# Fitting a nanobody to a charged and nonpolar surface

The site considered here, on a DUF1499 domain-containing protein from a marine sediment metagenome, mixes lysines and arginines with nonpolar side chains across helices and loops. The chemical problem is that covering such a surface displaces water, and any polar group that loses its water needs a new partner.

Target sequence: MKYNTTLKEAKLKILDIIKSLKRTIIINETENYIHAEVRTRTFKFVDDVEFYFDDTEKIIHFRSAARVGWSDMGVNRKRMKNIRKLYLM

Starting nanobody, the binder: QVQLVESGGGLVQPGGSLRLSCAASGFTVSSLDMYWVRQAPGKGPEWLSHMSSGSGSTKYTDSVKGRFTISRDNAKNTLYLQMNSLKPDDTAVYYCVALEDTPNLDEYWGQGTQVTVSS

Folding the sequences together gives this model.
Amino acid sequence: MKYNTTLKEAKLKILDIIKSLKRTIIINETENYIHAEVRTRTFKFVDDVEFYFDDTEKIIHFRSAARVGWSDMGVNRKRMKNIRKLYLM
Amino acid sequence: QVQLVESGGGLVQPGGSLRLSCAASGFTVSSLDMYWVRQAPGKGPEWLSHMSSGSGSTKYTDSVKGRFTISRDNAKNTLYLQMNSLKPDDTAVYYCVALEDTPNLDEYWGQGTQVTVSS
């Protein structure tokens, strides 16, 4: 995802989006990095959502993946699409 | 209000077959993306199969492709997983999952049904 603002503004927008998601908590945050966990309703499974801000290229690299396990049949890809949609609004 | 109840698990010998059922209530089974997920002892979750809302398009993970078939019966509001050519590695708790197509991707899980493949 590209951004056309400051790193701080882009990061705050991502943080606001993450705060709006159910069962999502911020685990670690640095100047150019955010790590959040998304848990299932049953606590049994955890996905990691990570954002890395390349302020030189003005690009947000992000991924969503199961912490433990196999293929997720595109569930994490759906999460990434939803976050991208919210960001571009 | 949304409930998913799996059944049809049990003990079966290698090469055998089982059909799992997932009875849905509180929503129409064709209205949400539906999945089968398994968790083997000491392993993480494996998302096995997907049936799309509406059209019912299907996908399978490589480990079960050609052996397992996801299907639904809208009249009974039930999702199925037909499992053929079962192997000991298929031993796991099997879950039915419904996923809302909302920004939060609300998930609904059944309690799971145990499948044990052993001689």

Numbering runs sequentially along each chain, not by an antibody scheme. All structures and binding changes here are computational predictions rather than observations. Each variant is built on, and compared with, the best design so far, called the current lead.

## CDR3 and its neighbouring loops

The first variant is Leu99Val+Glu107Trp, both in the binder's CDR3. The starting design has no reliable pose, so neither original residue has known contacts. Predicted binding is weaker, and the pose remains too uncertain to suggest why.

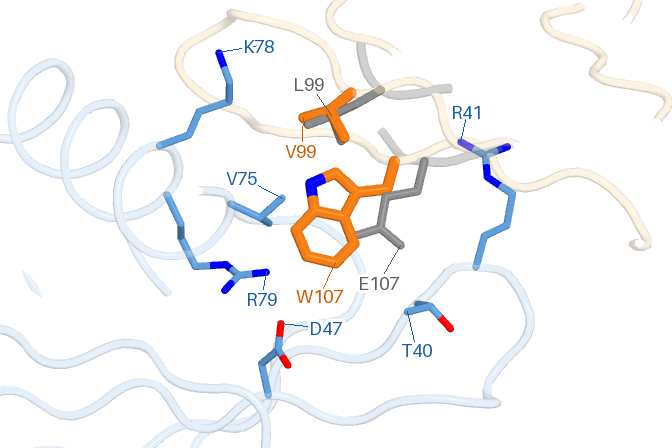
Leu99Val+Glu107Trp with target Thr40, Arg41, Val75 and Lys78; close-ups show old side chains in gray, new ones in orange and target residues in blue. The close-ups each come from a single predicted structure, whose polar contacts are dashed; a bond that most other predictions lack is treated as absent in the text.

His50Leu+Glu107Asp changes one CDR2 and one CDR3 residue, again without known contacts. Computed binding goes up, and this becomes the current lead. In a now credible pose, Leu50 rests against target Met73. Asp107 forms a salt bridge with target Arg23, lies against Thr40 and Arg41, and hydrogen-bonds with Arg41 through backbone groups on both sides. Leucine plausibly suits the nonpolar methionine, and a short acid the basic loops, but their contributions cannot be separated.

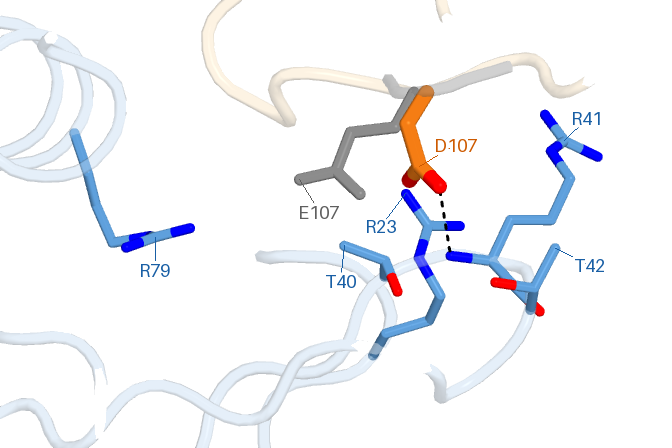
Glu107Asp with target Arg23, Thr40 and Arg41.

## CDR3 at the target's basic residues

In the current lead, binder Leu105 lies against target Lys78 and Arg79, while binder Asp106 forms salt bridges with target Lys22, Arg23 and Arg41. With Leu105Thr+Asp106Trp, the modelled interaction gets much weaker. No dependable pose remains, but losing an acid that serves three positive groups is a likely cause.

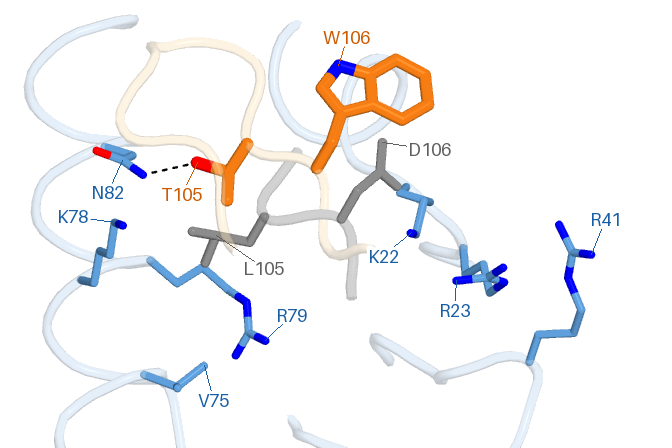
Leu105Thr+Asp106Trp with target Lys22, Arg23, Arg41, Lys78 and Arg79.

Leu105Phe+Asp107Tyr puts aromatic rings in place of the same leucine and the aspartate paired with target Arg23. The variant scores below the current lead, with an uncertain pose. Tyrosine cannot keep the salt bridge, which may account for the decline.

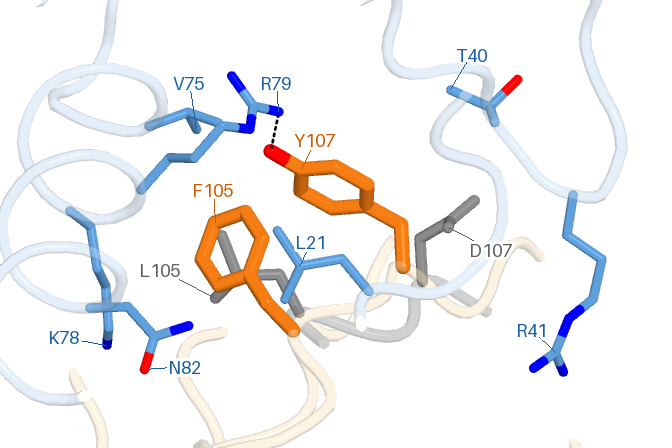
Leu105Phe+Asp107Tyr with target Thr40, Arg41, Lys78 and Arg79.

Tyr35His+Leu105Ile alters the CDR1 tyrosine that covers target Met73 and Val75, along with the leucine beside target Lys78 and Arg79. The pair is expected to reduce affinity. Its pose is unresolved, though the smaller, more polar histidine may cover that nonpolar patch less well.

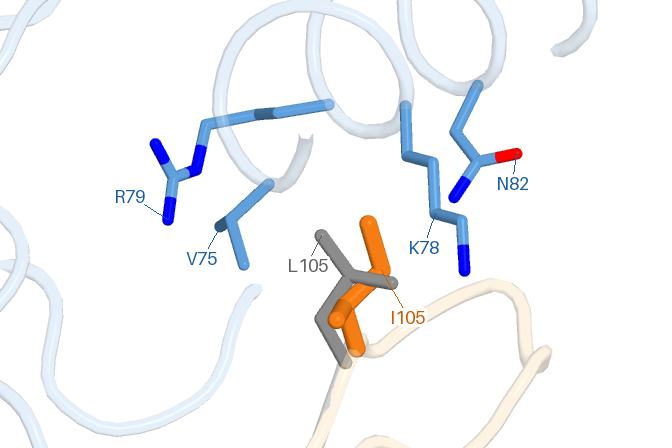
Leu105Ile with target Val75, Lys78, Arg79 and Asn82.

Asp101Tyr+Leu105Asp removes an acid that only grazes target Lys78 and places one at binder position 105, where leucine meets target Lys78 and Arg79. Computed binding goes down, and the binder cannot be placed reliably. Moving a negative charge toward positive residues is apparently not enough by itself.

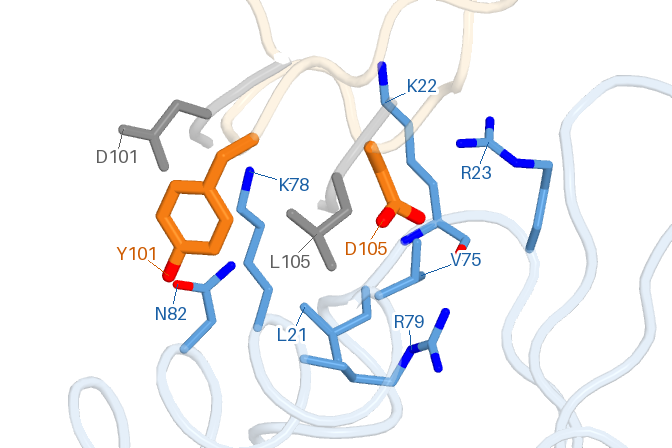
Asp101Tyr+Leu105Asp laid onto the earlier design's pose, with target Lys78, Arg79 and Asn82.

Val29Ile+Asn104Asp changes a CDR1 valine with no consistent target contact and a CDR3 asparagine that touches target Lys22 and hydrogen-bonds to its backbone. Predicted binding is essentially unchanged, so the current lead stays. Ile29 also lacks steady contact, while Asp104 keeps the asparagine's interactions and adds contact with target Leu21. In the framework, binder Gln39 replaces Val37 against target Phe45, and binder Trp47 gains a backbone hydrogen bond to target Ser71. The new acid forms no salt bridge, which may be why it brings no evident benefit.

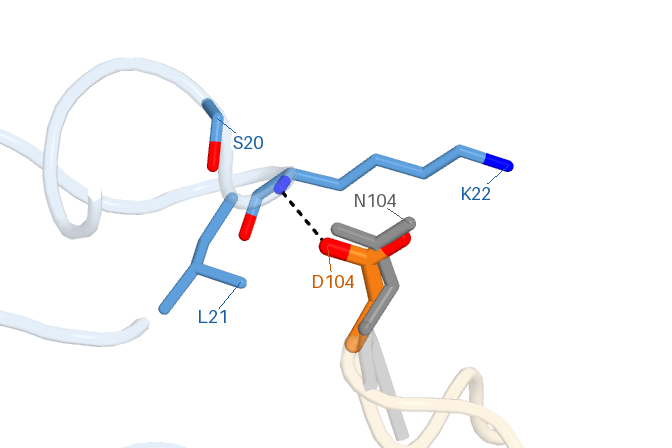
Asn104Asp with target Ser20, Leu21 and Lys22.

Asp106Glu+Tyr108Glu lengthens the acid that bridges three basic target residues and replaces a tyrosine lying against target Arg41. The modelled interaction gets weaker, and no trustworthy pose emerges. Extra negative charge may fail to repay the lost ring, or glutamate may be too long for position 106.

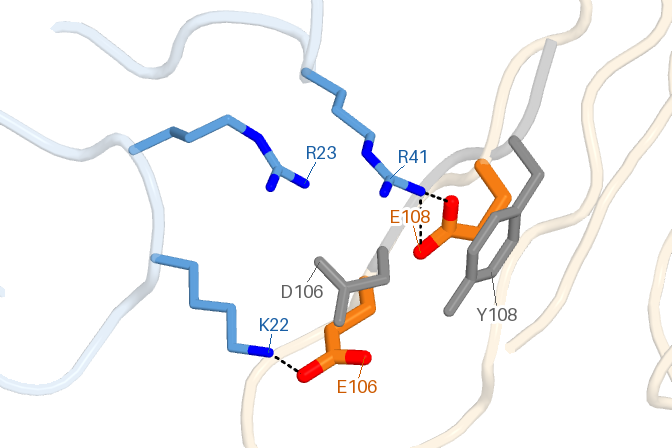
Asp106Glu+Tyr108Glu with target Lys22, Arg23 and Arg41.

## Nonpolar and charged contacts in CDR2 and CDR3

Binder Leu50 touches target Met73, and binder Leu99 just brushes target Val75 and Lys78. Leu50Met+Leu99Glu scores far below the current lead. With no settled pose, one can only suspect that a charge beside the valine costs more in lost hydration than the lysine repays.

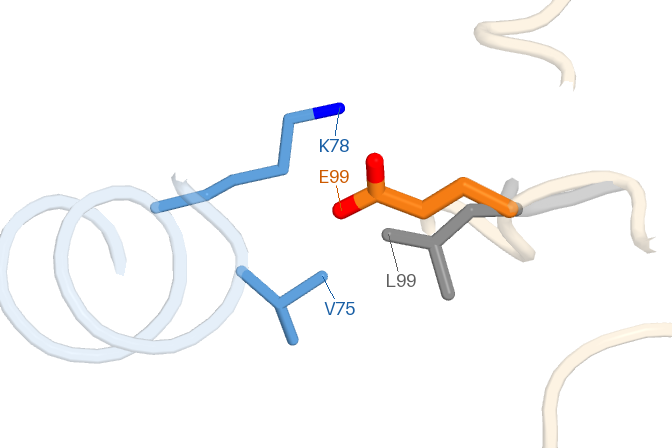
Leu99Glu laid onto the earlier design's pose, with target Val75 and Lys78.

Thr102Arg+Asp106Leu replaces a threonine whose backbone hydrogen-bonds to target Asn82, and the aspartate held by target Lys22, Arg23 and Arg41. Predicted binding is much weaker, without a reliable pose. Removing an acid and adding a base probably both work against this positive surface.

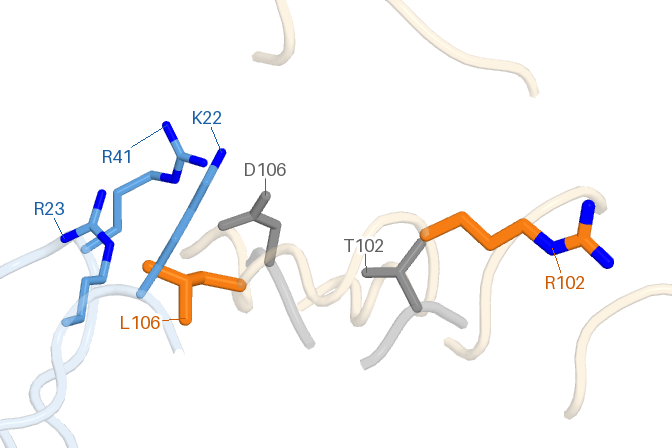
Thr102Arg+Asp106Leu with target Lys22, Arg23 and Arg41.

Leu50His+Asp107Tyr restores the original histidine where leucine meets target Met73, and exchanges the acid paired with target Arg23. Computed binding falls and the pose becomes uncertain. Both residues introduced in the current lead are gone, so either loss could be responsible.

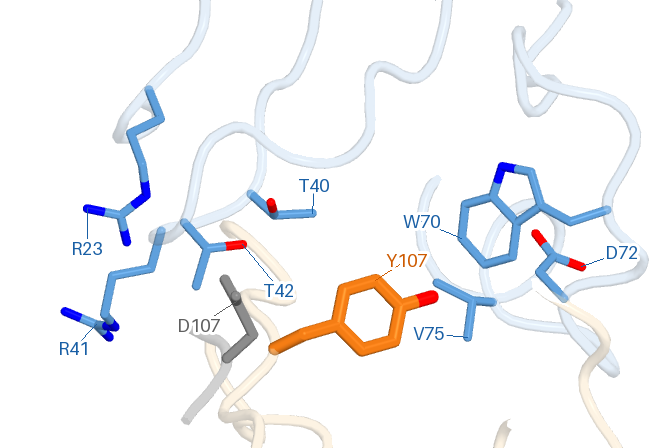
Asp107Tyr with target Arg23, Thr40 and Arg41.

## The middle of CDR3 and its flanks

Asn104Arg+Leu105Pro changes the asparagine bonded to the backbone of target Lys22 and the leucine against target Lys78 and Arg79. The pair is expected to enhance affinity greatly and becomes the current lead. Arg104 hydrogen-bonds to target Ser20 and stretches across Ser20, Leu21 and Leu86, while Pro105 only skims target Lys22 and Asn82. Arginine's long stem may suit the leucines, and proline may stiffen the loop, though neither is tested alone.

The framework shifts too: binder Gln39 takes over from Val37 at target Phe45, binder Lys43 meets target Trp70, and binder Trp47 forms a backbone hydrogen bond with target Ser71. Binder Asp106 loses its salt bridge to target Lys22.

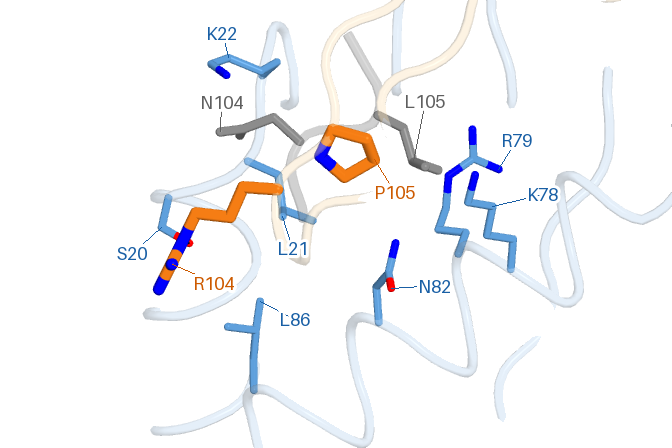
Asn104Arg+Leu105Pro with target Ser20, Leu21, Lys22, Asn82 and Leu86.

Lys59Ile+Arg104His replaces a CDR2 lysine that hardly reaches target Met73, together with the arginine spanning target Ser20, Leu21 and Leu86. Computed binding drops sharply. Yet Ile59 now presses on target Met73, and His104 hydrogen-bonds to target Ser20 and Lys22 and still touches Leu86. Contact with target Leu21 disappears, as does the bond from binder Thr102 to target Asn82, but these losses do not clearly explain so large a fall.

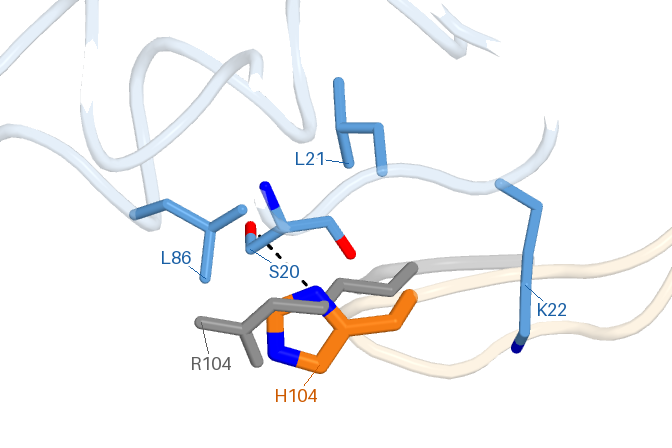
Arg104His with target Ser20, Leu21, Lys22 and Leu86.

Binder Glu100 makes a backbone hydrogen bond to target Lys78, and binder Pro103 sits against target Leu86. After Glu100Met+Pro103Gly, predicted binding is far weaker and the pose is unclear. Glycine offers no side chain for packing and may loosen the loop; the lost negative charge could also matter.

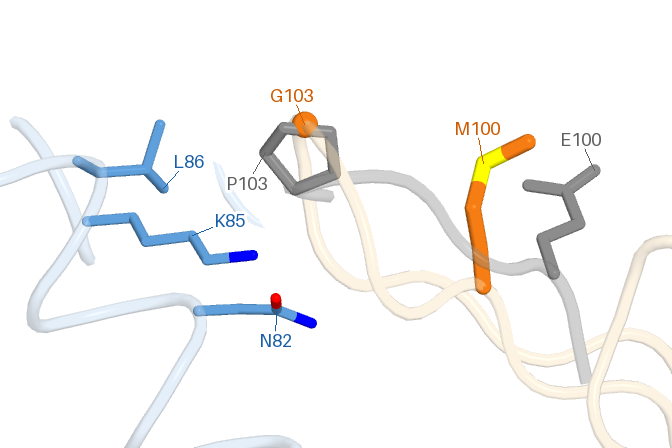
Glu100Met+Pro103Gly with target Asn82, Lys85 and Leu86.

Arg104Val+Tyr108Gln shortens the residue spanning target Ser20, Leu21 and Leu86 and removes the ring against target Arg41. It scores well below the current lead, with no convincing pose. Valine lacks arginine's reach and polar tip, and glutamine offers less packing surface than tyrosine, so both may contribute.

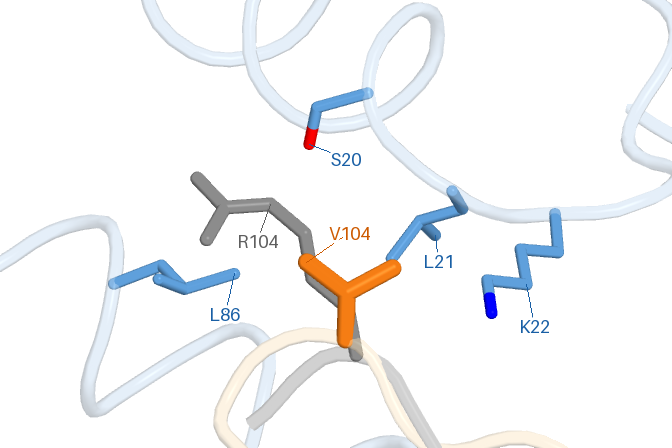
Arg104Val with target Ser20, Leu21, Lys22 and Leu86.

Tyr35Ile+Asp107Trp exchanges the tyrosine on target Met73 and Val75 and the aspartate at target Arg23 and Arg41. The modelled interaction weakens greatly, leaving no secure pose. Like the other aromatic replacements at binder position 107, tryptophan removes a charge that probably helps position the loop.

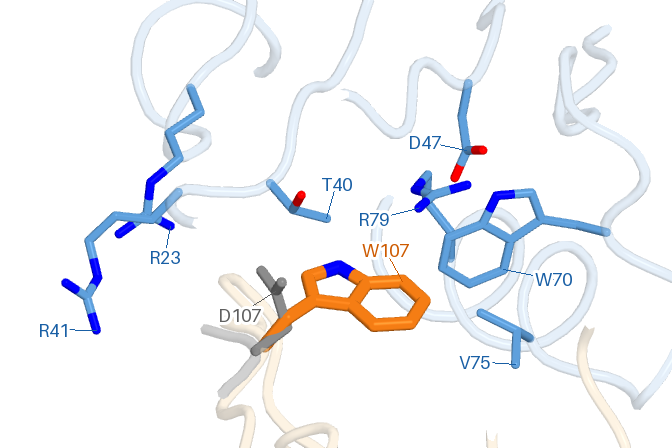
Asp107Trp with target Arg23, Thr40 and Arg41.

## CDR3 along the target helix

Leu99Met+Pro103Leu changes a leucine in marginal contact with target Lys78 and the proline on target Leu86. Predicted binding is stronger, making this the current lead. Met99 settles against target Val75, and Leu103 covers target Asn82, Lys85 and Leu86. Both seem to improve nonpolar packing through greater reach, although their shares are unknown.

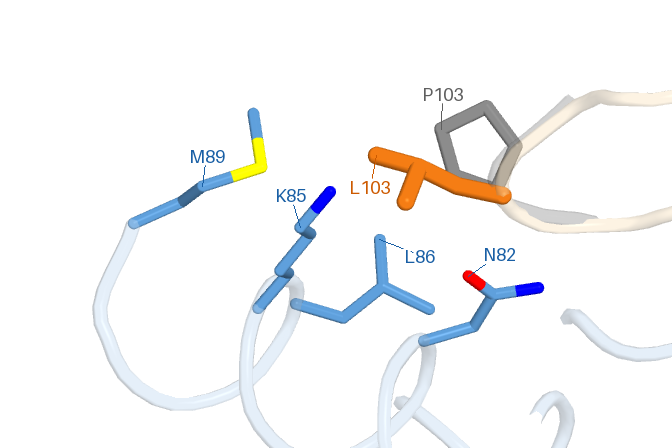
Pro103Leu with target Asn82, Lys85, Leu86 and Met89.

Tyr35Ile+Leu103Tyr removes the ring over target Met73 and Val75 and puts one where leucine meets target Asn82, Lys85 and Leu86. This is expected to reduce affinity substantially, and the pose is no longer reliable. Tyr103 may be too bulky, but Tyr35Ile also appears in an earlier steep decline and could be the cause.

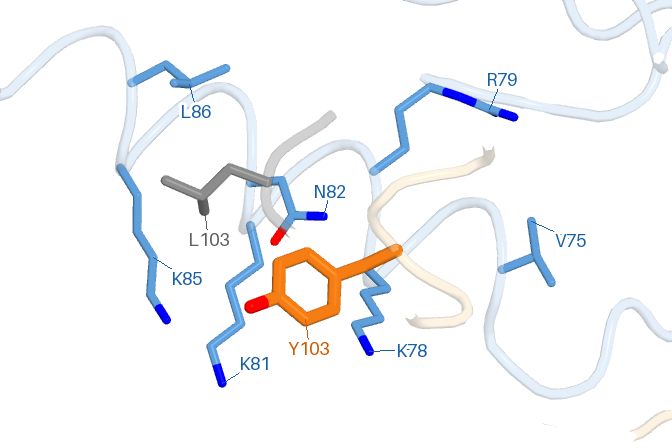
Leu103Tyr laid onto the earlier design's pose, with target Asn82, Lys85 and Leu86.

## What the target asks of a binder

The best design overall carries His50Leu+Leu99Met+Pro103Leu+Asn104Arg+Leu105Pro+Glu107Asp. Its predicted binding is far stronger than the start's, and its interface is modelled with confidence.

Final sequence: QVQLVESGGGLVQPGGSLRLSCAASGFTVSSLDMYWVRQAPGKGPEWLSLMSSGSGSTKYTDSVKGRFTISRDNAKNTLYLQMNSLKPDDTAVYYCVAMEDTLRPDDYWGQGTQVTVSS

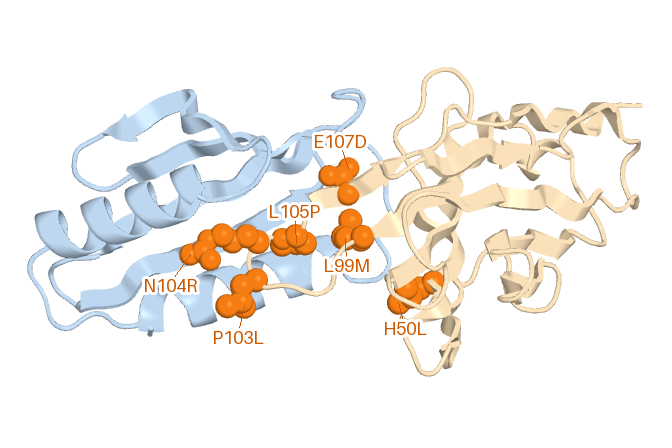
The final complex, with the target pale blue, the binder pale orange and side chains that differ from the start as orange spheres.

The predictions favor aspartates at binder positions 106 and 107, facing target Arg23 and Arg41, with binder Tyr108 alongside. Binder Asp33 and Asp101 pair with target Lys78. Along the target helix, the preference is for flexible nonpolar side chains: binder Met99 at target Val75, and binder Leu103 at target Asn82, Lys85 and Leu86. Position 104 appears to suit arginine's long stem and polar tip, with proline following it. Binder Leu50 is retained, though it is not among the final contacts.

Binder Tyr35 and framework Trp47 cover target Met73 and Val75. Other framework residues, including Gln39, Lys43, Pro45 and Trp109, extend the interface over target Phe45 and Trp70.

The predictions argue against aromatic or nonpolar replacements for the two neighbouring aspartates, smaller residues at binder positions 35, 104 and 108, a charge at 99, and glycine or tyrosine at 103. Because every substitution comes paired with another, these preferences remain inferences.